The binder covered a largely helical surface of a Streptomyces helicase associated domain protein, running from an alanine-rich stretch past polar and charged side chains to neighboring strands bearing valines and glutamates.

Target sequence: RLSKLGVQCDQAPPPAPAAARAAKAQAAFQRGLAALTQWVEKEGDRLVPRGAVVEVEVEVDGETEPAPVRLGVWMSNTKSRRDRLTAEQLDALRHLGMEWA

The binder was a 120-residue nanobody, numbered here sequentially rather than by an antibody scheme.

Starting sequence: EVQLVESGGGVVQPGGSLRLSCAASGFTVDKSAMSWVRQAPGKGPEWVSSINSKGDIILYADSVKGRFTISRDNSKNTLYLQMNSLRPEDTALYYCAKEKIKRGETDIYSSQGTLVTVSS

All structures, and all effects of changes on binding, were computed rather than measured. Each trial modified the working design, the best found up to that point.

## Trial 1: S32A and G55Y

The binder with S32A and G55Y was predicted to outbind the starting design. Gly55 had made no stable contact, whereas Tyr55 lay against target Ala34, Gln38 and Val56 and hydrogen-bonded to Gln38 and the Glu57 backbone. Ala32 gave up the serine's hydrogen bond to target Glu59. The pose shifted, and binder Lys54 gained a salt bridge to target Glu57. The tyrosine's added surface plausibly outweighed the lost bond, although neither change was tested alone. Both were kept.

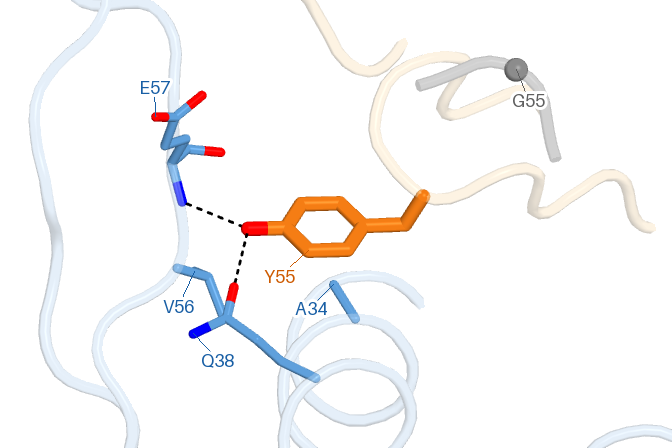
G55Y with target Ala34, Gln38, Val56 and Glu57, the old binder laid onto the new pose (old side chain gray, new orange, target blue). In every panel, a dashed line is a polar contact in that particular model; a bond that most other predictions lack is treated as absent in the text.

## Trial 2: I57T

For I57T, the predicted outcome was a large loss of affinity. Ile57 had touched target Gln30, Leu33 and Ala34; the smaller threonine reached only Leu33, and binder Tyr55 lost contact with target Val56. In this setting, threonine apparently surrendered nonpolar packing without a compensating hydrogen bond. The change was dropped.

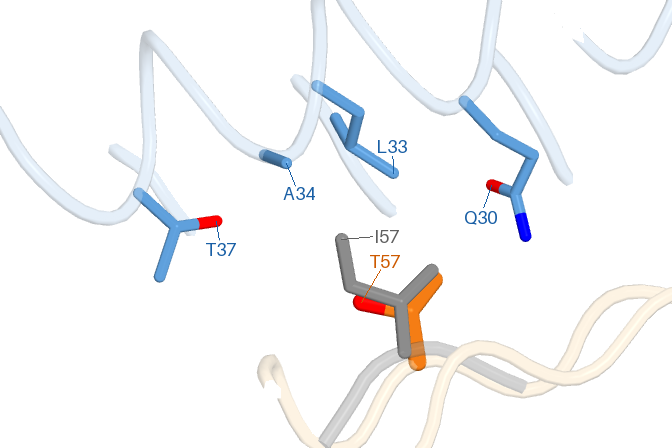
I57T with target Gln30, Leu33, Ala34 and Thr37.

## Trial 3: S50D

With S50D, the modelled binder gripped the target better. Ser50 had merely rested against target Gln30, while Asp50 hydrogen-bonded to both Gln26 and Gln30. A carboxylate readily accepts hydrogen bonds from glutamine amides, which probably explained the gain. Binder Asn52 also came against target Gln30, and Asp50 joined the working design.

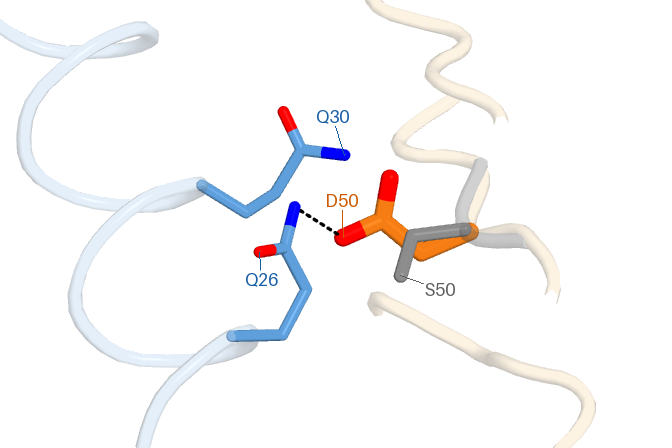
S50D with target Gln26 and Gln30.

## Trial 4: K102R

Predicted affinity with K102R was essentially unaltered. Neither lysine nor arginine engaged the target consistently, so exchanging these positive side chains presumably mattered little. Lys102 was retained.

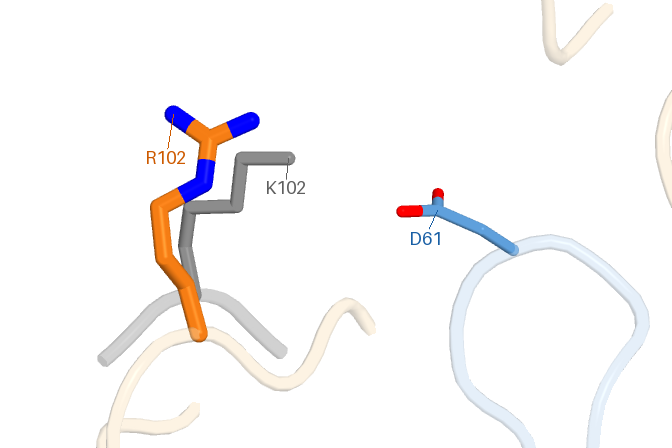
K102R with target Asp61.

## Trial 5: N52S and L59M

The binder with N52S and L59M was computed to be comparable to the working design. Ser52 only grazed target Gln30, against which the asparagine had packed. Met59 kept the leucine's contacts with target Phe29 and Glu88 but exchanged Leu33 for Gln30 and Gln89. Binder Lys54 and Tyr55 also changed partners. Gains and losses seemed to balance, and neither change was kept.

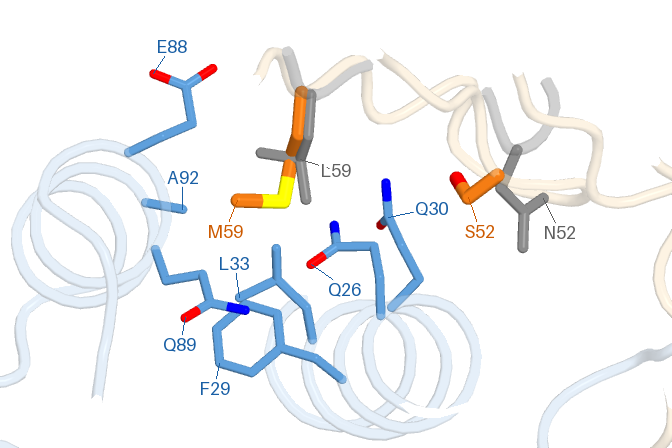
L59M and N52S with target residues including Phe29, Gln30, Leu33, Glu88 and Gln89.

## Trial 6: Y55T and K98R

With Y55T and K98R, the modelled complex seemed far more loosely bound, and both were discarded. No reliable pose emerged, so the new contacts were unknown. Threonine may have been too short to span target Ala34, Gln38 and Val56 as the tyrosine had, or arginine may have disturbed the salt bridge from binder Lys98 to target Glu59.

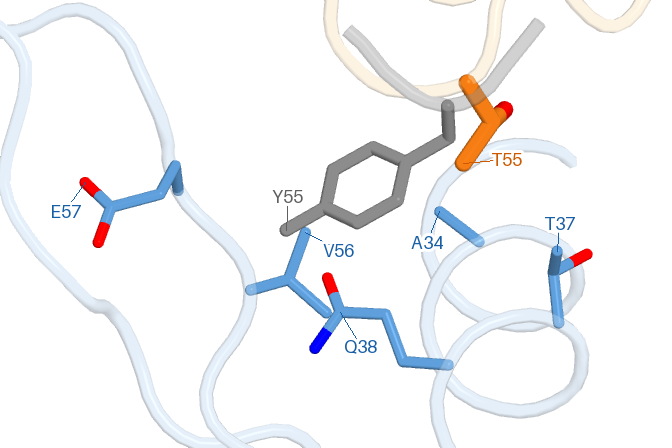
Y55T with target Ala34, Thr37, Gln38, Val56 and Glu57.

## Trial 7: N52L and T106W

The binder with N52L and T106W was predicted to fall far short of the working design. Asn52 had adjoined target Gln30, and Thr106 had hydrogen-bonded to target Arg31. The variant could not be placed with confidence, so a mismatch between hydrophobic bulk and these polar sites remained conjecture. Neither change was kept.

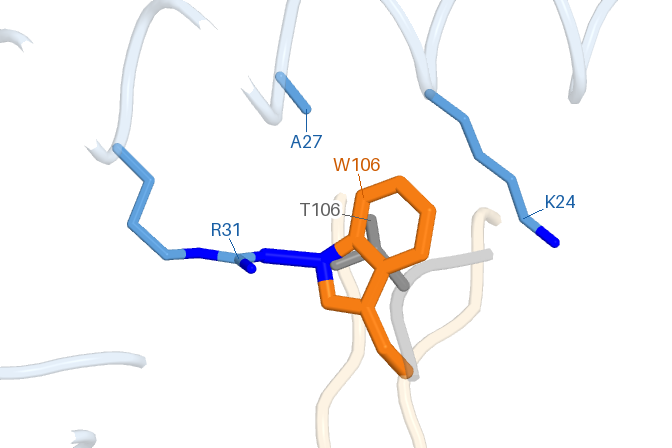
T106W with target Lys24, Ala27 and Arg31.

## Trial 8: K54V and I57T

K54V with I57T gave a predicted gain of affinity, and both entered the working design. Val54 touched target Glu57, as the lysine had. Thr57 relinquished the isoleucine's packing against target Leu33 and Ala34, but kept the backbone hydrogen bond to Gln30 and added another through its side chain. In a shifted pose, binder Tyr55 settled against target Gln30 and Arg31, while hydrogen bonds to target Gln26 and Gln38 were lost.

I57T alone had been strongly disfavored in trial 2. Asp50, Val54 or both may have permitted a pose in which the threonine hydroxyl found a partner.

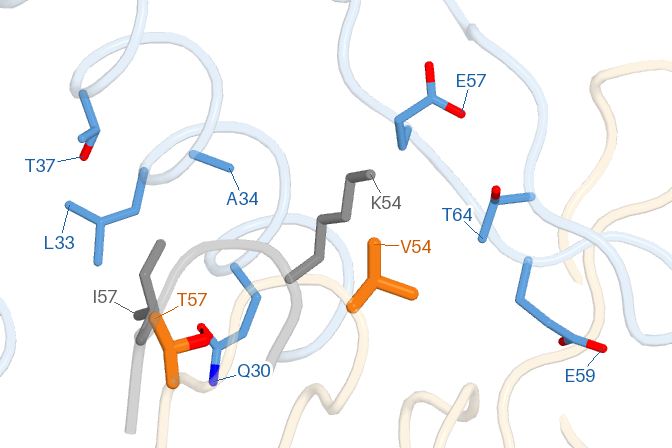
I57T and K54V with target residues including Gln30, Leu33, Ala34 and Glu57.

## Trial 9: D50S and Y55E

With D50S and Y55E, the binder was expected to grip the target far worse, and the pair was rejected. No dependable pose was found. The changes removed both the carboxylate bonded to target Gln30 and the ring lying between the target's helix and strand; either loss could have been responsible.

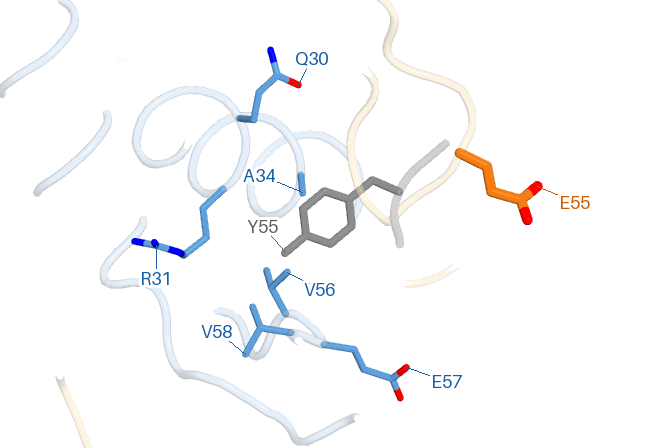
Y55E with target Gln30, Arg31, Ala34, Val56, Glu57 and Val58.

## Trial 10: D30S and T57I

Predicted affinity with D30S and T57I was severely compromised, and neither was kept. Binder position 30 made no lasting contact before or after. Ile57 regained target Leu33 but lacked the threonine's side-chain hydrogen bond to Gln30. The pose moved, separating binder Tyr55 from target Gln30 and Arg31, and binder Val54 from target Glu57. Position 57 thus seemed the likelier cause, although D30S could not be excluded.

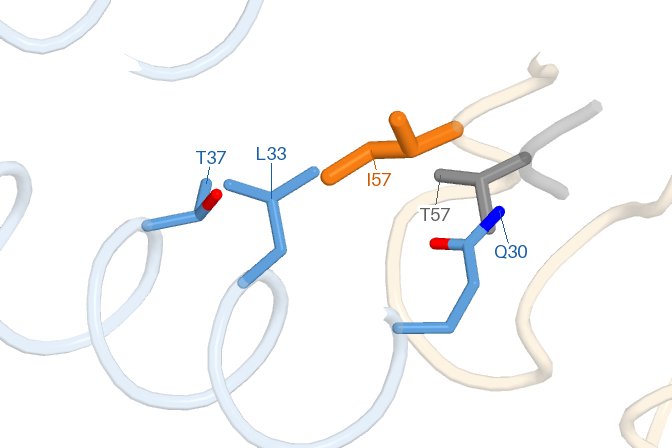
T57I with target Gln30, Leu33 and Thr37.

## Trial 11: T57M and T106D

T57M and T106D produced a far weaker predicted binder than the working design, and were dropped. Met57 replaced the hydroxyl's hydrogen bond with packing against target Gln30, Leu33 and Ala34. Asp106 traded a side-chain hydrogen bond to target Lys24 for a salt bridge with Arg31. The pose moved, and binder Val54 and Tyr55 lost the same contacts as in trial 10, suggesting that Thr57 helped hold that arrangement.

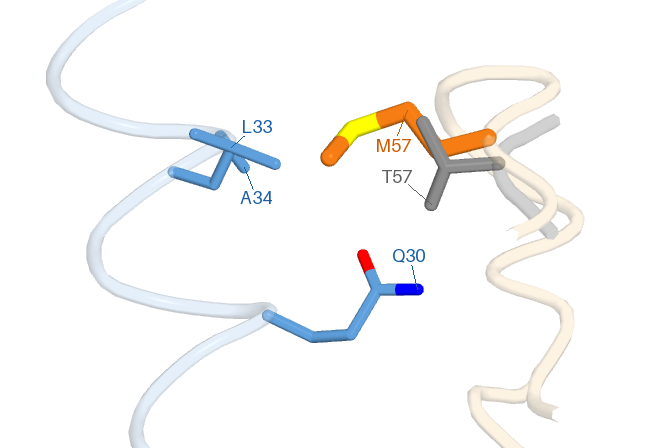
T57M with target Gln30, Leu33 and Ala34.

## Trial 12: Y55E

With Y55E alone, the modelled complex seemed much more loosely bound, and it had no well-defined pose. Tyr55 had contacted target Gln30, Arg31, Ala34 and Val56 and hydrogen-bonded to the Glu57 backbone. Glutamate probably could not replace the ring's broad surface, and its charge may have been repelled by target Glu57. The tyrosine stayed.

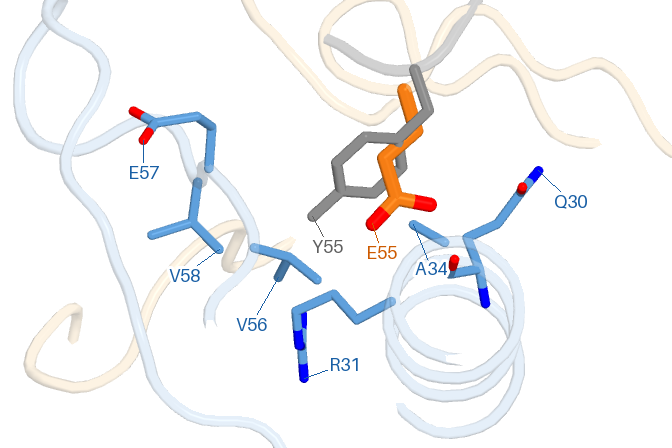
Y55E, laid onto the earlier design's pose, with target residues including Gln30, Arg31, Ala34, Val56 and Glu57.

## Trial 13: D50E and D107L

The binder with D50E and D107L was predicted to underperform the working design by a wide margin, and both changes were discarded. Asp50 had hydrogen-bonded to target Gln30, whereas Asp107 had no regular target partner. The longer glutamate might have fitted poorly, or leucine might have altered the binder's loop, but without a trustworthy pose the contacts gave no explanation.

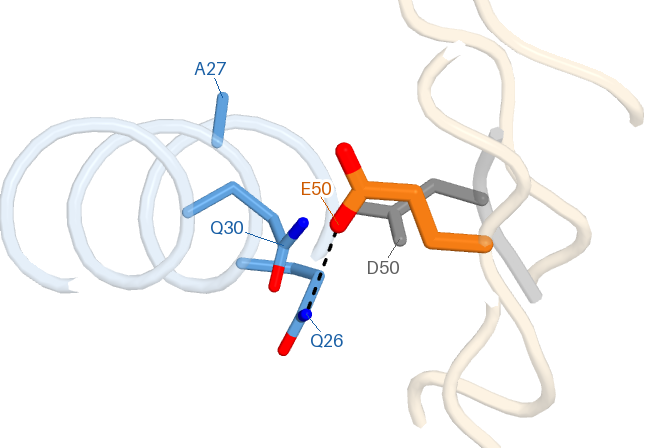
D50E with target Gln26, Ala27 and Gln30.

## Trial 14: S35V and I101F

For S35V with I101F, the prediction was a loss of affinity. Val35 packed against target Ala23, which the serine had only brushed. Phe101 retained the isoleucine's contact with target Arg31 but left Val58 and Val60 for Ala67, and binder Thr106 lost its backbone hydrogen bond to target Lys24. The ring perhaps suited the two valines less well than a branched aliphatic chain. Neither change was kept.

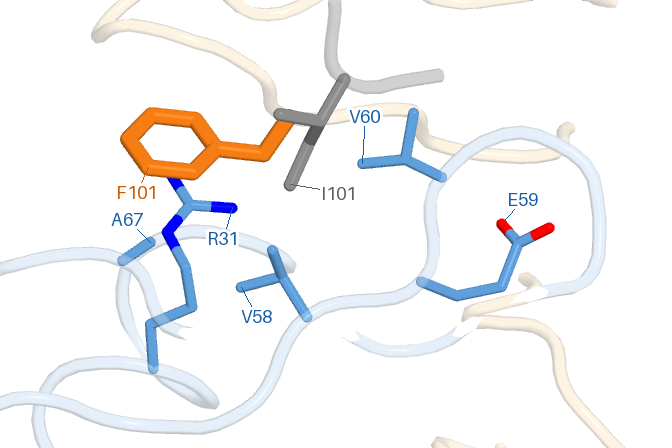
I101F with target Arg31, Val58, Glu59, Val60 and Ala67.

## Trial 15: Y55E and T106P

With Y55E and T106P, the binder's computed grip was far worse, its placement was uncertain, and both changes were rejected. Thr106 had hydrogen-bonded to target Lys24 through both backbone and side chain. Proline lacks a hydroxyl and constrains the backbone, but Y55E alone had sufficed for a large loss, so the proline's effect was unresolved.

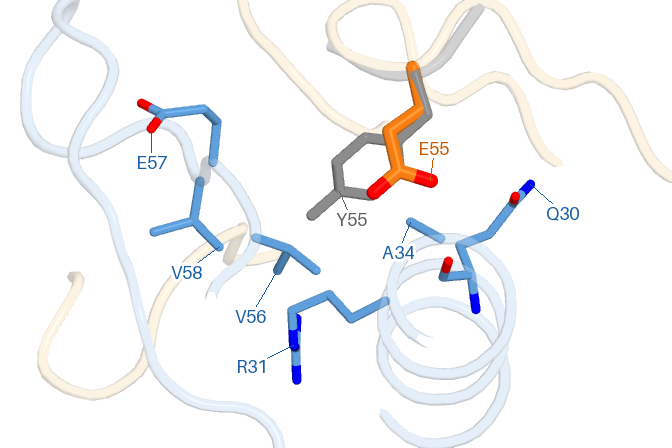
Y55E, superposed on the earlier design's pose, with target residues including Gln30, Arg31 and Glu57.

## Trial 16: Y55E and T106V

Predicted affinity with Y55E and T106V was greatly reduced, again without a reliable pose. Valine resembles threonine in shape but lacks the hydroxyl that had bonded to target Lys24. Any cost of this could not be separated from the loss of the Tyr55 ring, and the working design stood.

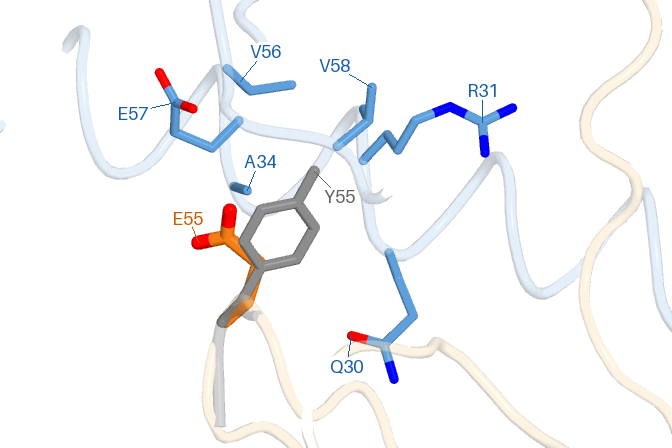
Y55E, overlaid on the earlier design's pose, with target residues including Ala34, Val56 and Glu57.

## Final design

The best design came from trial 8 and carried S32A, S50D, K54V, G55Y and I57T. It was predicted to bind far better than the starting design, with a confidently modelled interface.

Final sequence: EVQLVESGGGVVQPGGSLRLSCAASGFTVDKAAMSWVRQAPGKGPEWVSDINSVYDTILYADSVKGRFTISRDNSKNTLYLQMNSLRPEDTALYYCAKEKIKRGETDIYSSQGTLVTVSS

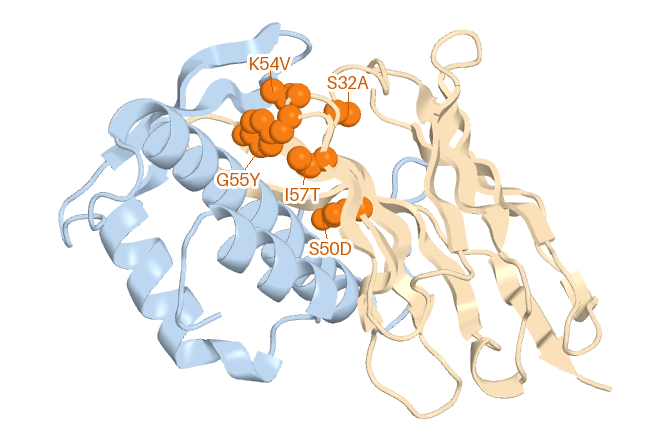
The whole final complex, with the target pale blue, the binder pale orange and side chains that differ from the start as orange spheres.

The predictions favored a binder organized around target Gln30, with aspartate at position 50 and threonine at 57 as hydrogen-bond partners, and tyrosine at 55 spanning helix and strand. The preference for Thr57 was conditional: it appeared alongside Asp50 and Val54, whereas isoleucine had been favored before those changes.

Around this center, nonpolar binder residues Val37, Pro45 and Ile108 covered the target's alanine-rich stretch, and Ile101 met target Val58 and Val60. Binder Lys65, Lys98 and Glu99 complemented the charges of target Glu88, Glu59 and Arg31, respectively, and binder Thr106 hydrogen-bonded to target Lys24. None of these positions was tested alone.

The predictions argued most clearly against glutamate at binder position 55. On the weaker evidence of paired changes, they also disfavored replacing Asp50 or Thr106, placing phenylalanine at 101, and returning a hydrophobic side chain to 57 once Asp50 and Val54 were present.